# Shaping a minibinder against an Immunity protein 40 domain

The target is an Immunity protein 40 domain-containing protein from Ktedonobacterales, and the binder is a helical miniprotein of 81 residues. Every structure and every verdict on binding here comes from computation, not experiment.

Target sequence: MKFESLLERYHFDKYVLDVCIATIEQGGVTSKLDTHQFLSPIDAWAIPKYPDKTVILPPNADLKQALISFITCNEAYLLYSDCWLGTWIEPETHNCYLDIISLCFCLDEAVQRARALSLSAQRKIVALYDFKRGEAIYL

Starting design: NSKLKYLIREILIAISIGKDFLKEAYKDDPEKAEEIFEEAMEEVKEALKNNGDDDDDEDELAEKAIEIFLKKIEEVAEENQ

Folding the sequences together gives this model.
Amino acid sequence: MKFESLLERYHFDKYVLDVCIATIEQGGVTSKLDTHQFLSPIDAWAIPKYPDKTVILPPNADLKQALISFITCNEAYLLYSDCWLGTWIEPETHNCYLDIISLCFCLDEAVQRARALSLSAQRKIVALYDFKRGEAIYL
Amino acid sequence: NSKLKYLIREILIAISIGKDFLKEAYKDDPEKAEEIFEEAMEEVKEALKNNGDDDDDEDELAEKAIEIFLKKIEEVAEENQ
Repeated sequence: MKFESLLERYHFDKYVLDVCIATIEQGGVTSKLDTHQFLSPIDAWAIPKYPDKTVILPPNADLKQALISFITCNEAYLLYSDCWLGTWIEPETHNCYLDIISLCFCLDEAVQRARALSLSAQRKIVALYDFKRGEAIYL
Repeated sequence: NSKLKYLIREILIAISIGKDFLKEAYKDDPEKAEEIFEEAMEEVKEALKNNGDDDDDEDELAEKAIEIFLKKIEEVAEENQ
């Protein structure tokens, strides 16, 4: 990451730490890279828009370093207007997912898009995230 | 208590950034790096005196202090290069 000022670097470092804390304490968070704002619960579903870019971390991985690497490698995608940085700790495995996600406001459409993306990707999308209920929906 | 933890984390991030920047910019003159760091800290102290003990937004006060600190470090380092 390249920064134009020390203050810009501070805001990024703070953002990364806030994402890490929310991921550990809340089980995951969705946020916008260019504003650093966290998405509030809404009636929507999260779809991994680029499933081949998903990173899955084991429970003892260095989340902060992995998150910095993920953002750095995927900055251009995360800056798209319809893309968000998503983190999620799967309850059964405690693995941490780092995703580039998009929002869908209709469950049936979300399912259709997830299945279409699975056909074009090497990795099948196995779940959607339900922001209103705060839980995954397995496909 | 949890608000205090947030303030400490923000301050520590800013301090680390300022120290790392000065260490790289003045790797051949660490006494100058320390002088600039202390100058920035004094400017923060003066700014906090003028804005006093306003209790309505501890987060805004911390953000302002961090902004003053990092901008001063950057300003002084640019003037001395």

The starting design lays helices 1 and 3 against a helical stretch near the target's N-terminus. On helix 1, binder I13, A14 and I17 gather around target Y10, while binder F21 meets target L6. Binder E10 forms a salt bridge with target K14, and binder R9 reaches target L17 and I21. On helix 3, binder I66, E67 and L70 cover target L6, L7 and Y10, and binder E74 hydrogen-bonds to the backbone of target L6.

Each variant is made from the best design so far and compared with it. Replacements are always in the binder, and are carried forward only if computed binding goes up.

## The faces of helices 1 and 3

Problem: What does R9F+F21M+I73Y do to the starting design?

Solution: Computed binding goes down sharply, and the binder can no longer be placed reliably. Binder R9 originally rests against target L17 and I21, while binder F21 covers target L6 and binder I73 grazes it. Both ends of the interface change at once, so no single replacement can be blamed.

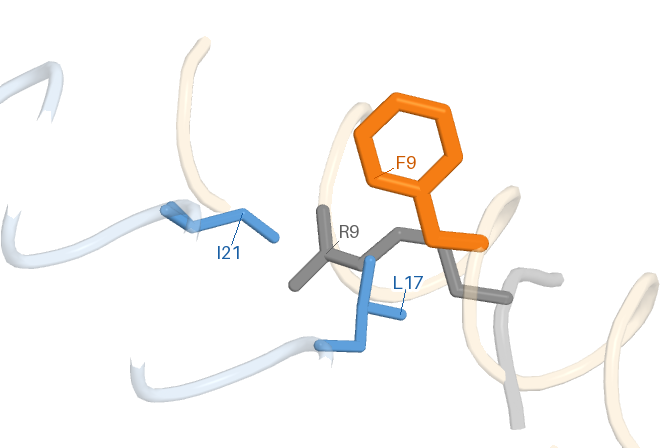
R9F beside target L17 and I21, with the old side chain gray, the new one orange and target residues blue. Dashes in these pictures mark polar contacts in a single prediction; the text follows the consensus of the predictions, so the two can differ.

Problem: How does I13S+K71R+I73V fare?

Solution: It sends computed binding far down. Binder I13 fits against target Y10, D13 and K14, whereas serine only brushes Y10. Binder R71 stays as marginal to target L7 as the lysine, and binder V73 actually gains contact with target L6. The lost nonpolar surface at position 13 is the likeliest cause, though it is not tested alone.

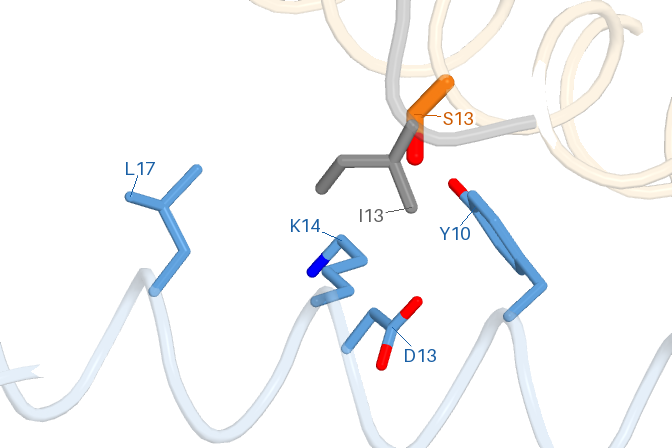
I13S with target Y10, D13, K14 and L17.

Problem: What if helix 3 takes I66L+E67V+E74L?

Solution: Computed binding goes down steeply, leaving no trustworthy arrangement. Before the change, binder I66 meets target Y10, binder E67 meets target L7, and binder E74 bonds to the backbone of target L6. A leucine side chain cannot accept that hydrogen bond, which may be part of the cost.

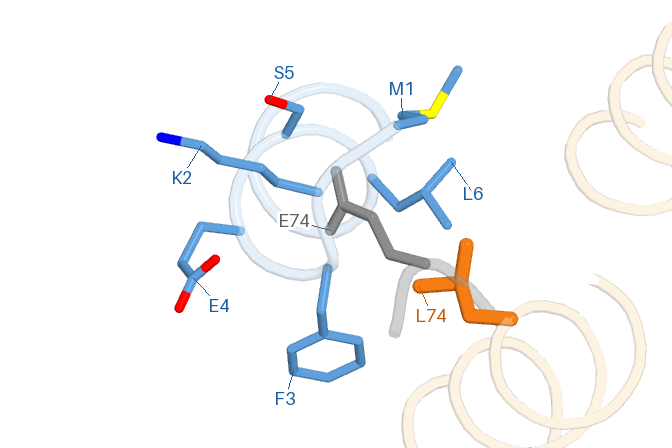
E74L beside target residues M1 through L6.

Problem: Where does I13Y+I17E+E63Y take the design?

Solution: Computed binding goes a long way down, and the model settles on no definite complex. Both binder isoleucines lie against target Y10 and D13, while binder E63 only skims target Y10 and H11. Tyrosine at 13 may be too bulky, and glutamate at 17 would bring a negative charge near target D13.

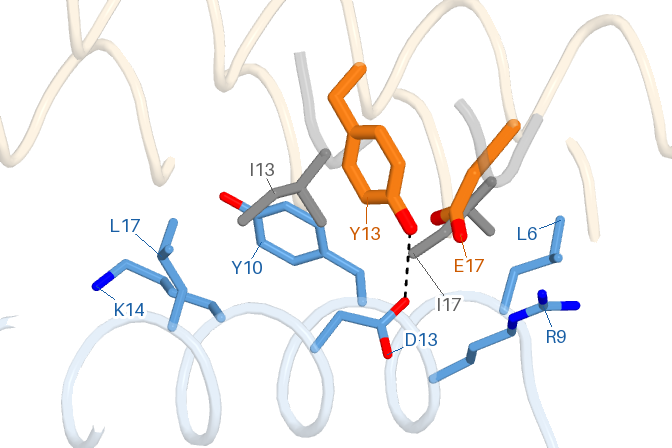
I17E and I13Y among target L6, R9, Y10, D13, K14 and L17.

## Around target L6 and Y10

Problem: What happens with L70F alone?

Solution: Computed binding goes down. The binder's phenylalanine touches the same target residues as its leucine does, L6, L7 and Y10, so the contacts do not explain the loss. Perhaps a flat, rigid ring fits among them less comfortably.

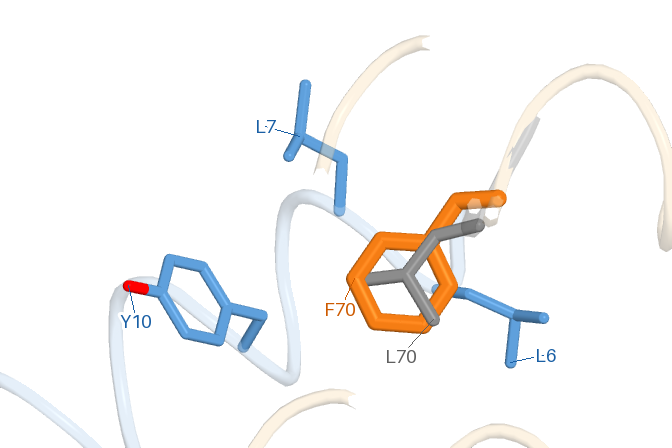
L70F against target L6, L7 and Y10.

Problem: And with A14L?

Solution: Down goes computed binding, by a wide margin, and the binder's placement becomes uncertain. Binder A14 meets target Y10 with just a methyl group. Since this is the only replacement, a fair inference is that leucine's three extra carbons find no room beside the ring.

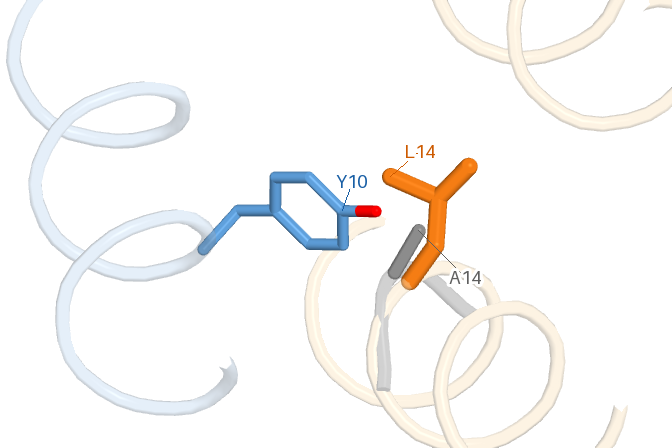
A14L next to target Y10.

Problem: What follows from F21R+E67R+E74V?

Solution: Computed binding goes down heavily, with no dependable docking. Binder F21 and E67 originally touch target L6 and L7, and binder E74 supplies the backbone hydrogen bond. Arginine at 21 would put a charge against a nonpolar partner, and valine cannot make the bond. Any of the three may contribute.

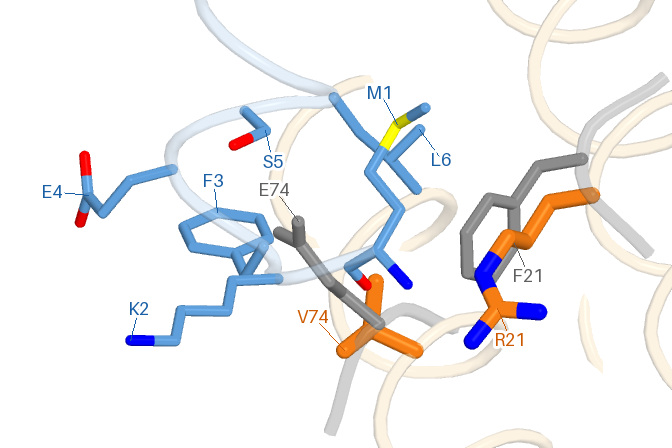
E74V and F21R near target residues M1 through L6.

Problem: What is the effect of E74A by itself?

Solution: This one replacement takes computed binding far down. Binder A74 loses the glutamate's hydrogen bond and its contacts with target S5 and L6, meeting target F3 instead, as binder L70 and K71 now also do. Binder I17 lets go of target L6, and binder E67 of target L7.

A helix has unpaired backbone NH groups at its start, and a carboxylate is a good partner for them. Binder E74 probably holds the start of the target helix this way, and the new contacts do not make up for it.

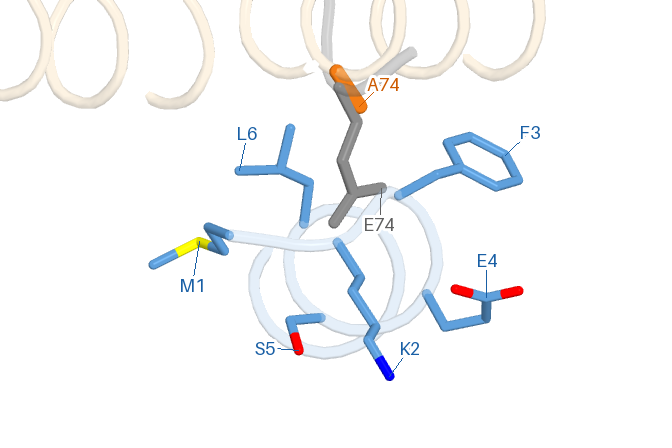
E74A with target residues M1 through L6, including F3.

## The middle of the interface

Problem: How does the design respond to I13W+I17Y+E63Q?

Solution: Computed binding goes down greatly, and the binder sits differently. Binder W13 leaves the isoleucine's partners for target L17 and K64. Binder Y17 hydrogen-bonds to target D13 but gives up target L6, R9 and Y10. Binder position 63 drifts from the edge of target Y10 and H11 to that of target E25. The two large rings plausibly cannot fit the original arrangement.

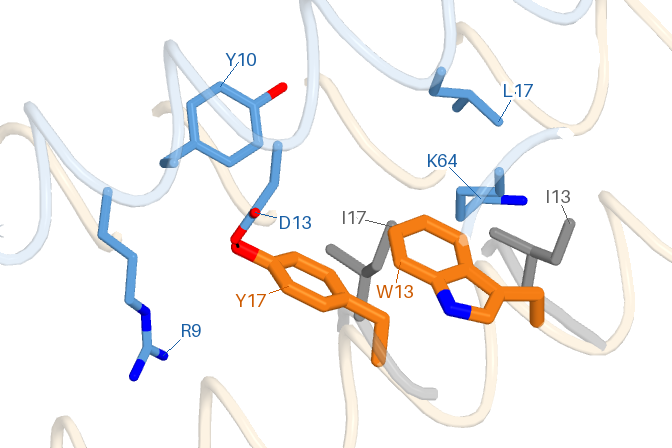
I17Y and I13W, with the old binder laid onto the new pose, near target R9, Y10, D13, L17 and K64.

Problem: What comes of I13V+L70F+E78A?

Solution: The result is a large step down in computed binding, with no convincing placement. Binder I13 and L70 both originally touch target Y10, while binder E78 has no lasting partner. L70F already costs something alone, but this variant cannot show what the other two replacements add.

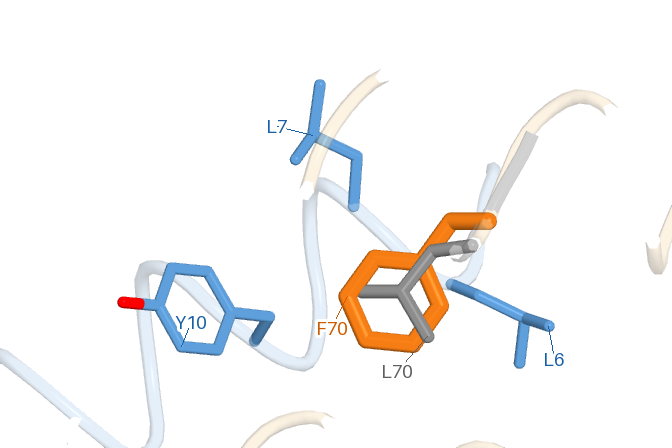
L70F with target L6, L7 and Y10.

Problem: What about E63D+L70F+E74N?

Solution: Computed binding goes far down, and the complex is left unresolved. Binder E63 is peripheral, but binder L70 and E74 both hold target L6, and changing either alone is unfavorable. Asparagine can form hydrogen bonds, yet it is shorter than glutamate and uncharged, so it may be a poor substitute.

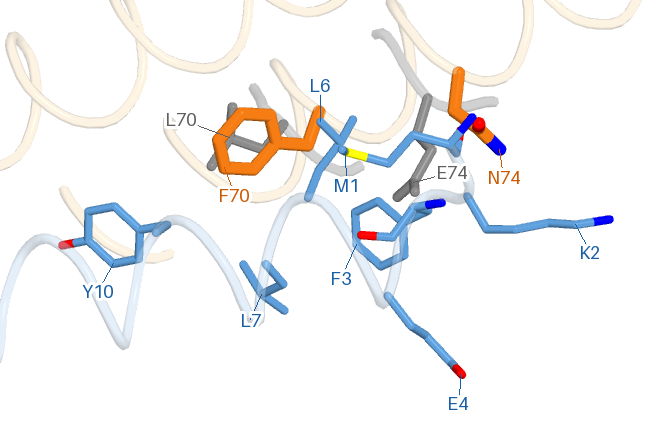
L70F and E74N near target F3, E4, L6, L7 and Y10.

## A binder loop and the region near target D13 and K14

Problem: What does D57S change?

Solution: Computed binding stays about level, so the starting design remains the best design so far. Binder position 57 lies in a loop, and neither aspartate nor serine there keeps in touch with the target.

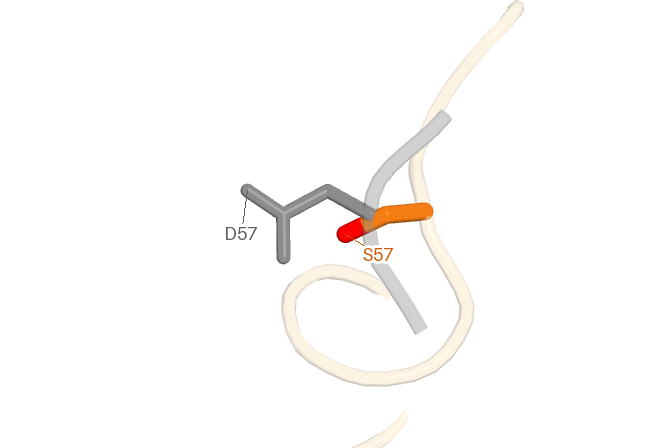
D57S, with no target residue close enough to draw.

Problem: What does I17V do?

Solution: Computed binding goes up, and I17V is carried forward. Binder V17 keeps the isoleucine's contacts with target L6, R9 and Y10 but drops the one with target D13. Valine is nonpolar and branched like isoleucine, with one carbon fewer. It may simply seat better in a tight space, which would also fit the poor showing of the variants with glutamate or tyrosine here.

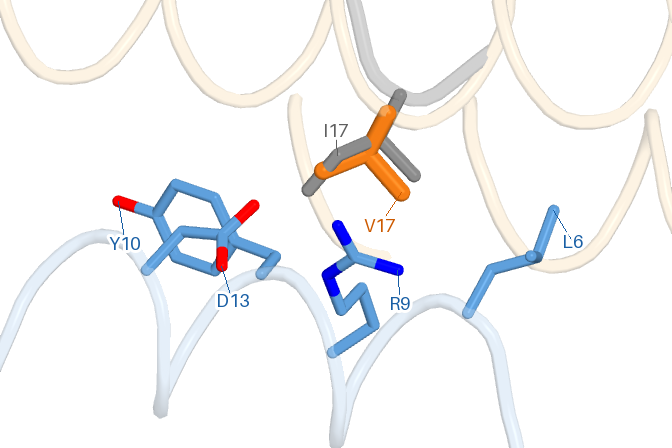
I17V among target L6, R9, Y10 and D13.

Problem: How does Y6L compare with the best design so far?

Solution: Computed binding hardly moves, and the replacement is not kept. Binder Y6 lies against target K14 and hydrogen-bonds to it, while leucine makes no steady contact. Binder I13 also loses touch with target D13. These contacts apparently contribute little, perhaps because water competes well for a hydrogen bond at the rim.

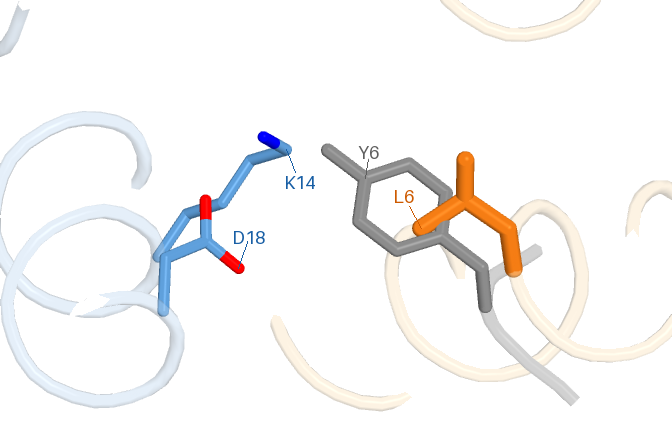
Y6L near target K14 and D18.

Problem: What is the outcome of V17I+I66V+E67V?

Solution: With these three, computed binding goes down. Binder I17 regains target D13, and binder V66 and V67 still touch target Y10 and L7, respectively. Undoing I17V could account for the decline, so the two new valines cannot be judged separately.

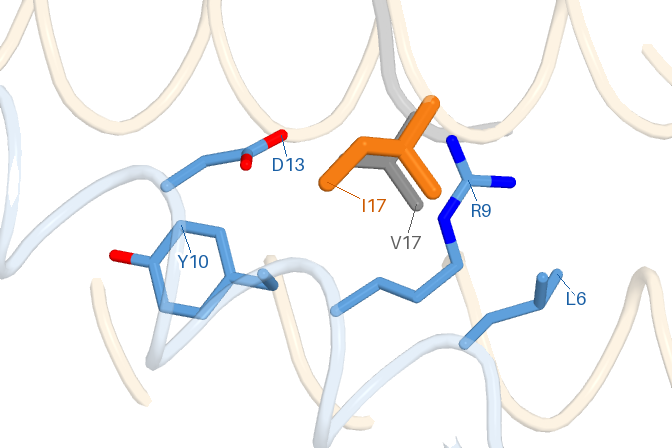
V17I with target L6, R9, Y10 and D13.

## The rim and its neighbors

Problem: What happens with E78A alone?

Solution: Computed binding is essentially unchanged, and the replacement is set aside. Neither side chain at binder position 78 holds a target contact. This suggests that E78A is a bystander in I13V+L70F+E78A.

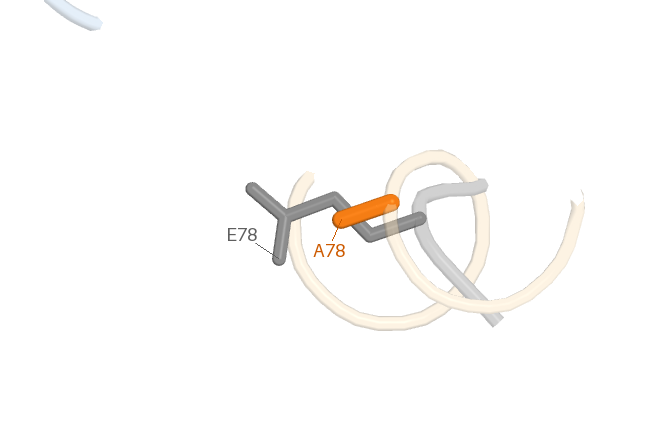
E78A, with no target residue near enough to show.

Problem: How does Y6N+I13V+A65G turn out?

Solution: Up goes computed binding, and all three join I17V in the best design so far. Binder N6 keeps the hydrogen bond to target K14 without the tyrosine's packing. Binder V13 keeps target Y10, D13 and K14, but loses the isoleucine's contact in this design with target L17. Binder position 65 stays off the interface, and binder E10 loses its salt bridge to target K14.

Contacts are only lost, so they do not explain the gain, and no single replacement can take the credit. Valine at 13 is evidently acceptable here, although it also appears in an unfavorable variant with L70F.

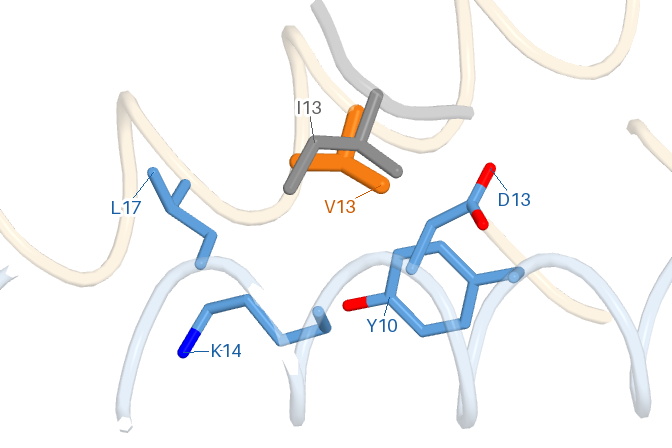
I13V beside target Y10, D13, K14 and L17.

Problem: What does K27A bring?

Solution: Computed binding holds roughly steady, and K27A is not adopted. Binder position 27 is in a loop, with no persistent target contact before or after.

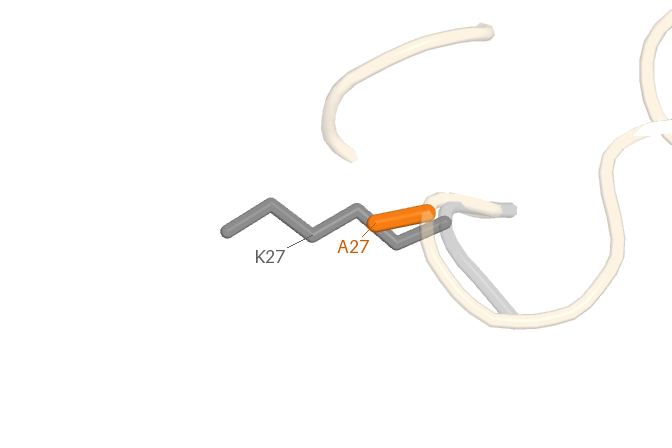
K27A, with no target residue within drawing range.

Problem: What results from E67K+I73V+E74I?

Solution: Computed binding goes down sharply. Binder I74 still touches target L6 but loses the backbone hydrogen bond and target S5. Binder I73, which in the best design so far rests on target L6, becomes a valine with no steady contact. Binder K67 keeps target L7. Target F3 now meets binder K67, L70, K71 and I74, and target M1 meets binder F21. The pattern resembles E74A, pointing to the missing glutamate as a likely contributor.

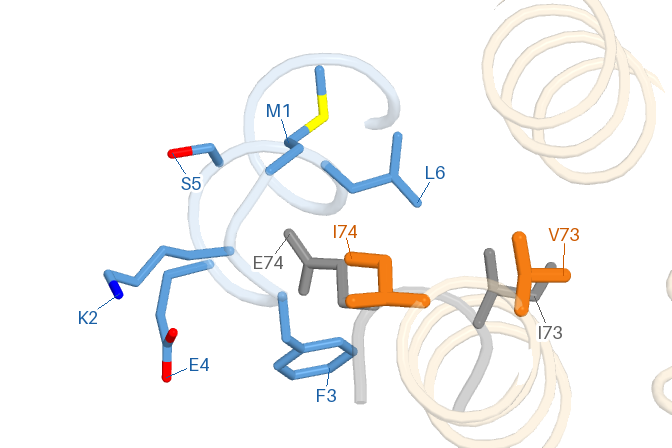
E74I and I73V beside target residues M1 through L6.

## What this target wants

The best design overall is the starting design with Y6N+I13V+I17V+A65G. Its computed binding is up from the start, and its interface is predicted with confidence.

Final design: NSKLKNLIREILVAISVGKDFLKEAYKDDPEKAEEIFEEAMEEVKEALKNNGDDDDDEDELAEKGIEIFLKKIEEVAEENQ

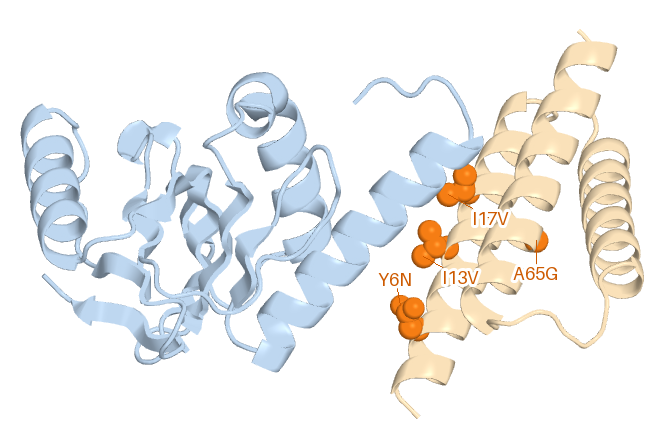
The whole final complex, with the target pale blue, the binder pale orange and side chains that differ from the start as orange spheres.

The predictions favor a close, mostly nonpolar fit around target L6, L7 and Y10. On binder helix 1, that means alanine at 14, valine at 17 and a compact branched side chain, valine or isoleucine, at 13. Binder V17 touches target D13 again in the final design, so its advantage probably does not come from shedding that contact. On helix 3, the predictions favor leucine over phenylalanine at 70, and glutamate at 74 to bond with the backbone of target L6.

Binder R9, F21, I66, E67 and I73 complete the interface, but are replaced only in combinations, so their individual needs remain open. Binder positions 27, 57 and 78 tolerate the replacements tried, and the hydrogen bond and salt bridge to target K14 each appear dispensable.

The models disfavor leucine at binder position 14 and every variant that removes binder E74, even when new contacts form with target F3. Large rings at 13 or 17, serine at 13 and a negative charge at 17 also look worth avoiding, though that evidence comes from combined replacements.